User: Which surface does this nanobody cover on its target, a bacterial HEPN domain-containing protein?

Target: MKDKSDIVKAWIRKAENDLINATNSINIKPKPPLDTVCFHAQQCAEKYLKAYLVQCGINFEKTHDLGELVLLAAKVDGDFQEIIDISEKLTDYAVDIRYPLLLEEPTEEEARETIEMAEKIKEFVLSKLPR

Starting nanobody: QVQLQESGGGLVQAGGSLRLSCAASGSISSIHIMGWYRQAPGKEREFVAAITRAGRTYYADSVKGRFTISRDNAKNTVYLQMNSLKPEDTAVYYCAVFDLNRGEFAYWGQGTQVTVSS

Predicted starting complex, target first:
């Protein structure tokens, strides 16, 4: 049986793989796959939030809605309200890859912004995890 | 479960305006994208507009510049302001909610009739 610390570390490792994919993919020439960049940025943030919930012993549904995960975390630590807005914004970008509602692709600026949002969520979660 | 209640349809002259509303009830945390589709007689249902919880909007080309979607997150209500209406906008308008985890619009209203006379 893996203990809680092993499970938290596994979620973080998978989150870092998503961040690597996003940061490498945005540099692909001549046309980076910007929707895929946004997807991996959202997945990075999702996995960091899940790592925190595992650390706290909080059950969560299978979901890609970062706002849902943040609200669960906020029940334990109200500071998580600080990241609700960027979490909901980042969730919006992952919807486009899952459902091509309007066939609108993100701009390079939007994709770089999703990486920044994922990094902010990562730094926030790491500040709340034990050392 | 999500329940949808539409209102605001009716008869209007070409060039006129209507405002549609749709109130959603159910789990607030699961209502990420709300939108409108329409279906004219003898045609397939088509996308009109959608809005995310964070406020990002999407419009079909046929309505851009004339229709504005908005949302009140506290009330879980989506609005469609329809200006400069044309006879070709005549349709039953359906409110819909996207289920992020299923990857599809999974909840639908009963529809409200919009009729634009020339």
């Amino acid at each position: 049986m893996k203990d809680k610390s092993d499970i938290v570390k596994a979620w973080i490792r998978k989150a870092e793989n998503d961040l690597i994919n996003a940061t490498n993919s945005i540099n692909i020439k001549p046309k980076p796959p910007l929707d895929t960049v946004c997807f991996h940025a959202q997945q990075c943030a999702e996995k960091y939030l899940k790592a925190y919930l595992v650390q706290c012993g909080i059950n969560f549904e299978k979901t890609h809605d970062l706002g849902e995960l943040v609200l669960l975390a906020a029940k334990v630590d109200g500071d998580f309200q600080e990241i609700i807005d960027i979490s909901e914004k980042l969730t919006d970008y992952a919807v486009d890859i899952r459902y091509p509602l309007l066939l609108e692709e993100p701009t390079e600026e939007e994709a770089r912004e999703t990486i920044e949002m994922a990094e902010k969520i990562k730094e926030f979660v790491l500040s709340k995890l034990p050392r | 479960q999500v329940q949808l209640q539409e209102s605001g349809g009716g008869l209007v002259q070409a060039g006129g305006s209507l405002r549609l509303s749709c109130a959603a009830s159910g789990s607030i945390s699961s209502i990420h994208i709300m939108g409108w589709y329409r279906q004219a007689p003898g045609k397939e249902r088509e996308f009109v507009a959608a809005i995310t919880r964070a406020g990002r909007t999407y419009y079909a080309d046929s309505v851009k510049g004339r229709f504005t979607i908005s949302r009140d997150n506290a009330k879980n209500t989506v609005y469609l302001q329809m200006n400069s209406l044309k006879p070709e906008d005549t349709a039953v308008y359906y409110c819909a909610v996207f289920d992020l985890n299923r990857g599809e619009f999974a909840y639908w209203g009963q529809g409200t009739q919009v009729t634009v006379s020339s």

Expert: It covers a helical face bearing target E88, D92, V95 and D96, plus the flanking loops around D65 and L102. Numbering is sequential along each chain, with no antibody scheme. However plausible, the structures and binding effects here are computed, not measured.

User: What do the binder edits S29Y and L100W do?

Expert: They are predicted to be harmless, but bring no gain. In CDR1, Y29 lies against target G67, E68 and L71, while in CDR3, W100 adds target H64 and T91 to leucine's contacts. Binder F105 loses target L101, possibly offsetting this. Neither edit is kept.

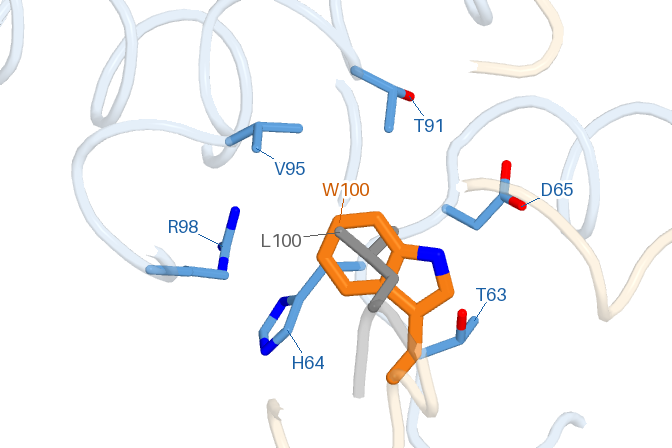
L100W near target H64, D65, T91 and V95, with the old side chain gray, the new orange and target residues blue. These views use one predicted model apiece and draw its polar contacts as dashes; the text follows the consensus of the predictions, so the two can differ.

User: What about S29R with A54Y?

Expert: This pair ranks better and becomes the working design. Where serine hardly reached the target, R29 forms salt bridges with D65 and E88. In CDR2, Y54 retains alanine's contacts with target E88 and K89 and adds a backbone hydrogen bond to D92. Matching the acidic surface probably helps, though neither edit is isolated.

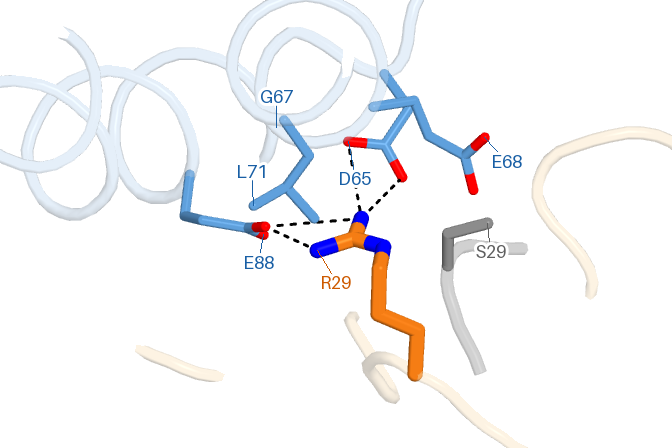
S29R among target D65, E68, L71 and E88.

User: And L100Q?

Expert: The ranking is essentially unchanged, so leucine stays. Glutamine trades packing on target D65 and V95 for a side-chain hydrogen bond and packing with Y99. The binder shifts, R29 losing its salt bridges as binder R53 gains others, perhaps an even exchange.

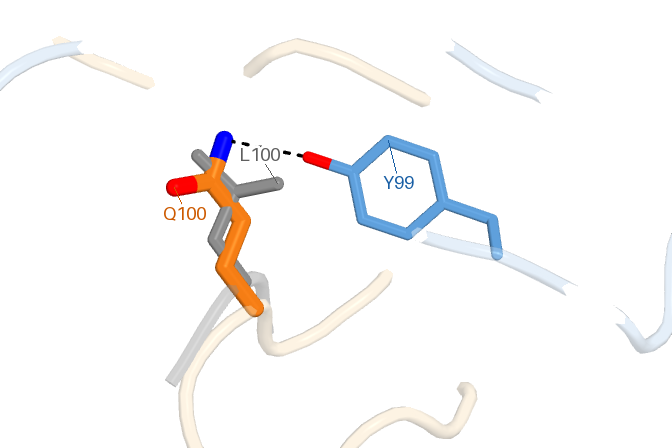
L100Q beside target Y99, with the old binder overlaid on the new pose.

User: How do I28T, Y54L, Y58R and G103N fare?

Expert: The calculation is indifferent, and none is retained. Binder position 28 still has no stable contact, and L54 exchanges target E88 for packing on D92. R58 gives up tyrosine's hydrogen bond to target D96 for one to L101's backbone, while binder N103 reaches target R98.

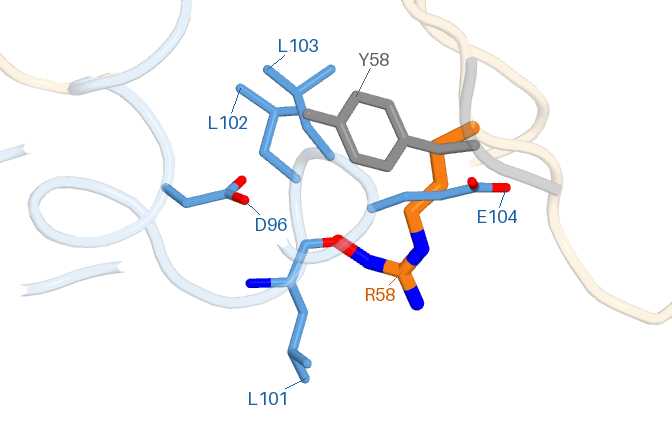
Y58R near target D96 and L101 through E104.

User: What happens with R53H and R56Y?

Expert: They are a predicted loss and are dropped. These CDR2 arginines pair with target E88 and D96 respectively, so removing both charges plausibly weakens the match. No reliable pose emerges, leaving the new contacts unknown.

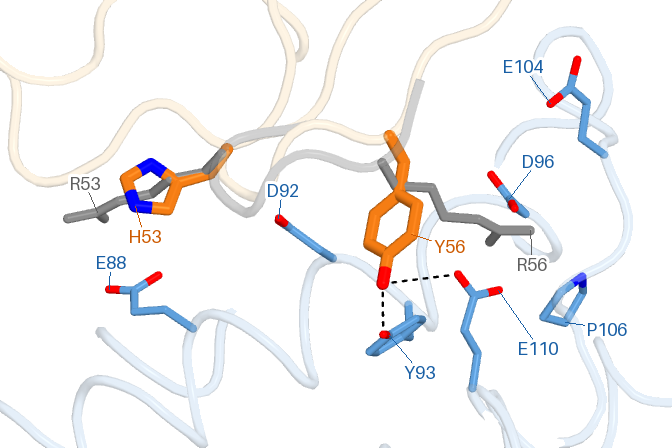
R53H and R56Y with target E88, D92, D96 and E104.

User: And R56K with Y58M?

Expert: The calculation favors them, and both enter the working design. K56 stays positive but pairs with target E110 instead of D96. M58 loses tyrosine's bond to D96 and nestles against target L102, L103 and E104, while binder T57 gains a backbone hydrogen bond with E104. A closer fit to this loop may be responsible.

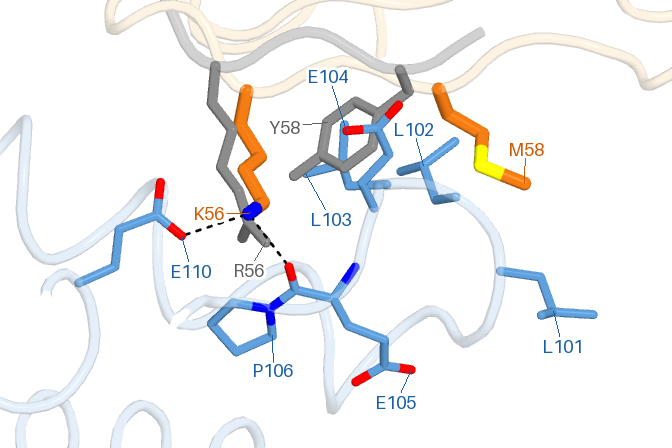
R56K and Y58M along target L102, L103, E104 and E110.

User: What about F98L and N101Y in CDR3?

Expert: These are expected to hurt and are discarded. L98 touches target V95 rather than the Y99 and L102 that phenylalanine covered. Y101 rests on target K62, which asparagine only grazed, and binder R29 loses its bridge to D65. Losing the ring at 98 may contribute.

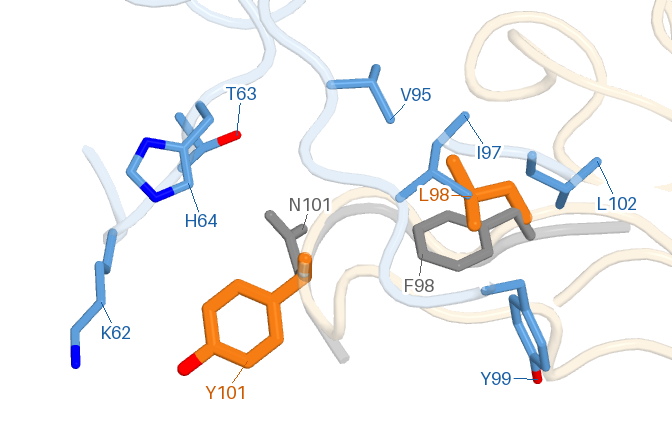
F98L and N101Y near target K62, V95, Y99 and L102.

User: How about R53N with L100H?

Expert: The pair ranks worse and is set aside. H100 gains packing on target T91, D92 and V95 and a hydrogen bond to D92, but N53 loses arginine's salt bridge to E88. That loss, with binder T57's broken backbone bond, may outweigh the additions.

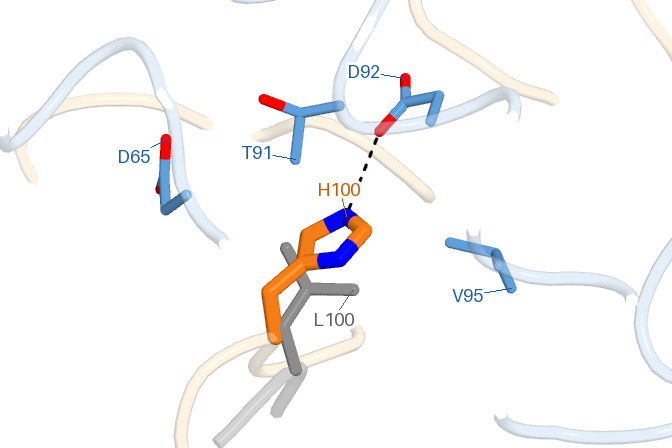
L100H near target T91, D92 and V95.

User: What do T52S, K56R, T57I and L100I do?

Expert: Together they give a predicted gain and update the working design. S52 hydrogen-bonds to target D92, where threonine only packed. The restored R56 leaves E110 to bridge both D92 and D96, which suits arginine's broad charged group. I57 preserves the backbone bond with target E104, and I100 gains packing on H64 and V95. No single edit can take the credit.

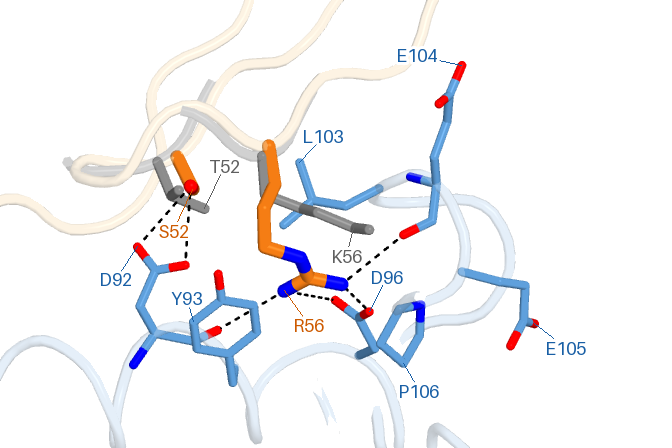
T52S and K56R with target D92, Y93, D96 and E104.

User: And I33L, S52N, R53L and F98V?

Expert: The set is disfavored by the calculation and goes no further. L33 loses target L102 and L103, and V98 also loses L102. N52 moves serine's hydrogen bond from target D92 to D96, while L53 keeps its backbone bond to D92. Poorer coverage of the leucines is one possible cause.

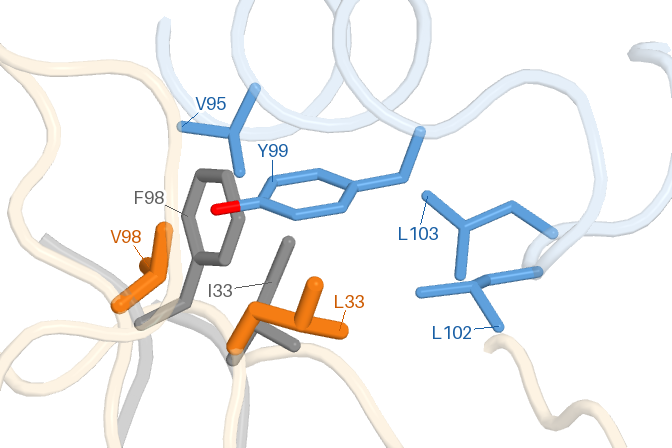
I33L and F98V facing target V95, Y99, L102 and L103.

User: What follows from R29D and N101D?

Expert: A large predicted loss, so neither stays. D29 forfeits arginine's salt bridges with target D65, E68 and E88. D101 keeps asparagine's hydrogen bonds to target T63 and H64 but sits near the negative E68. Both edits add negative charge to an acidic neighborhood, suggesting repulsion.

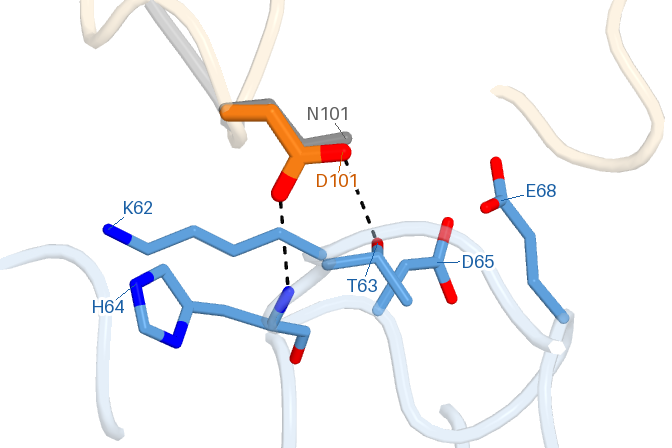
N101D near target T63, H64 and E68.

User: What about I51W and R53Y?

Expert: They are predicted to be harmful and are not adopted. Binder position 51 only brushes target L103 either way, and Y53 loses the backbone bond to D92. Binder R29 also loses contact with target D65, G67 and L71, so the effect may be partly indirect.

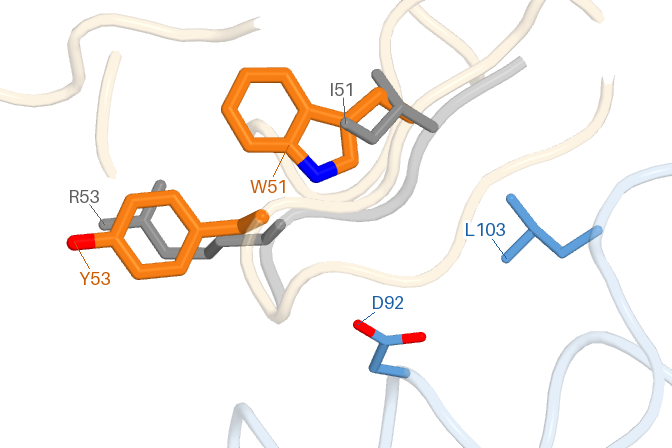
I51W and R53Y with target L103 and D92.

User: How do I33H, Y54A, I57P and I100L compare?

Expert: They rank far worse, and the working design stands. H33 abandons target L102 and L103, A54 loses E88, and L100 exchanges H64 and V95 for D65 and Y99. P57, lacking a backbone NH, loses the hydrogen bond with target E104. Several contacts go at once, so blame cannot be assigned.

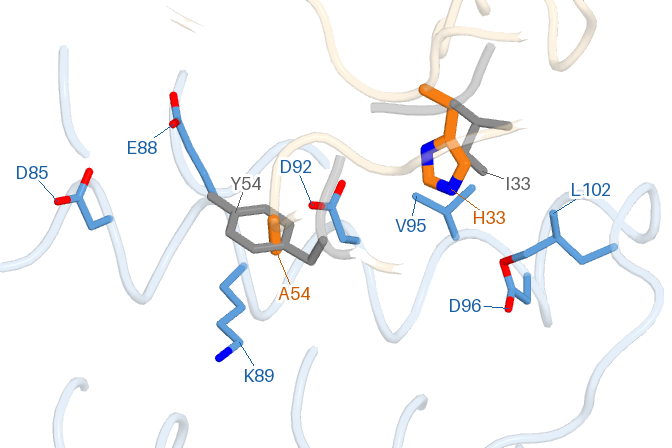
I33H and Y54A near target E88, K89, D92, V95 and L102.

User: And I51L with F105R?

Expert: These are expected to hurt badly and are left out. Binder F105 lay against target Y99 and L102, whereas neither R105 nor L51 holds a lasting contact, and the binder shifts. Position 51 contributed little contact before, so the missing aromatic ring is the likelier cause.

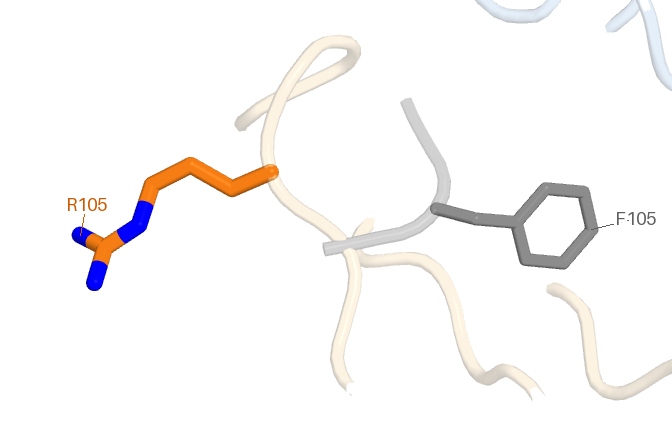
F105R with the old binder overlaid on the new pose and no target residue close enough to draw.

User: What does R56Y do alone?

Expert: It is strongly disfavored by the calculation, so arginine remains. R56 bridges target D92 and D96, bonds to the D92 and E104 backbones, and rests on Y93 and L103. Tyrosine merely leans on E104. Since lysine also appeared in a favored design, a long, positive side chain seems to matter here.

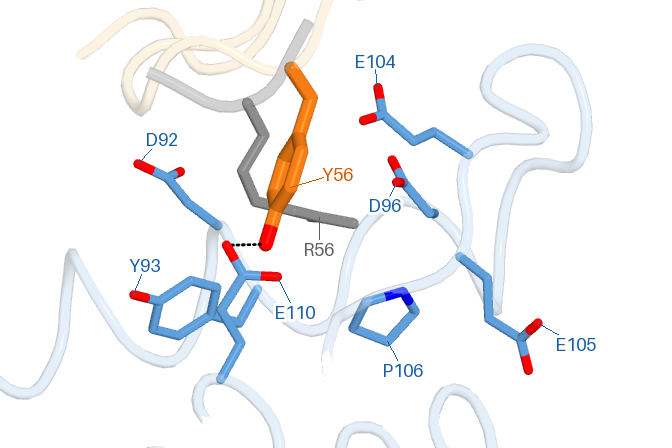
R56Y among target D92, Y93, D96 and E104.

User: And F98W?

Expert: It is predicted to be helpful and joins the working design. Tryptophan keeps target Y99 and L102 but loses V95. Binder H32 gains a hydrogen bond to target D92 as R56 loses its bridge there. The larger ring may fit better, though the contacts do not clearly explain the gain.

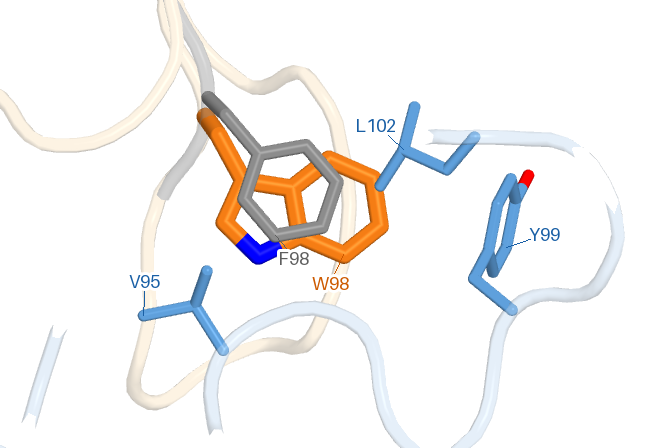
F98W beside target V95, Y99 and L102.

User: What about S30F with I100V?

Expert: The pair ranks much worse and is rejected. F30 replaces serine's hydrogen bond to target E88 with packing on G67, L71, I84 and E88, while the shorter V100 loses D65 and V95. Binder H32, R53 and Y54 all lose hydrogen bonds to target D92, which may outweigh the added packing.

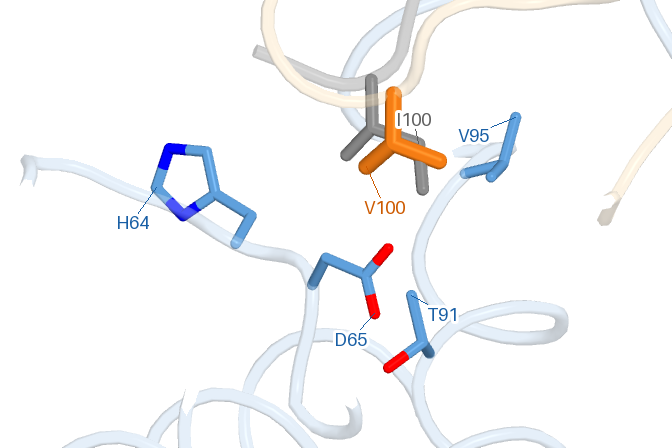
I100V near target H64, D65 and V95.

User: Which design comes out best overall?

Expert: The one carrying S29R, T52S, A54Y, T57I, Y58M, F98W and L100I. It ranks far better than the start, with a confidently predicted interface.

Final nanobody: QVQLQESGGGLVQAGGSLRLSCAASGSIRSIHIMGWYRQAPGKEREFVAAISRYGRIMYADSVKGRFTISRDNAKNTVYLQMNSLKPEDTAVYYCAVWDINRGEFAYWGQGTQVTVSS

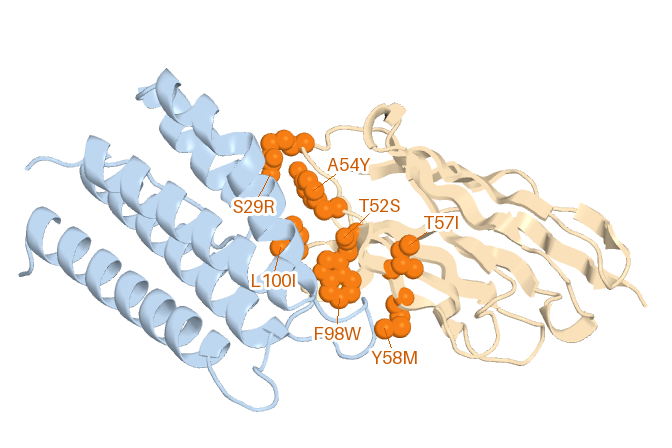
The final complex, target pale blue and binder pale orange, with side chains that differ from the start as orange spheres.

User: So what does this target want from a binder?

Expert: The predictions favor positive charge facing its acids: binder R29 at target D65 and E88, R53 at E88, and R56 at D96. They also favor hydrogen bonds from binder S30 to target E88, from H32 and S52 to D92, and from the backbone of 57 to E104.

Target V95, Y99, L102 and L103 appear to want hydrophobic cover, supplied by binder I33, M58, I100 and the aromatic W98 and F105. Position 100 seems fairly tolerant.

Single edits most directly support arginine over tyrosine at 56 and tryptophan over phenylalanine at 98. On the less certain evidence of combined edits, the predictions disfavor acids at 29 and 101, replacing R53, proline at 57, smaller side chains at 98, arginine at 105, and bulk at 30 that may disturb the hydrogen bonds around target D92.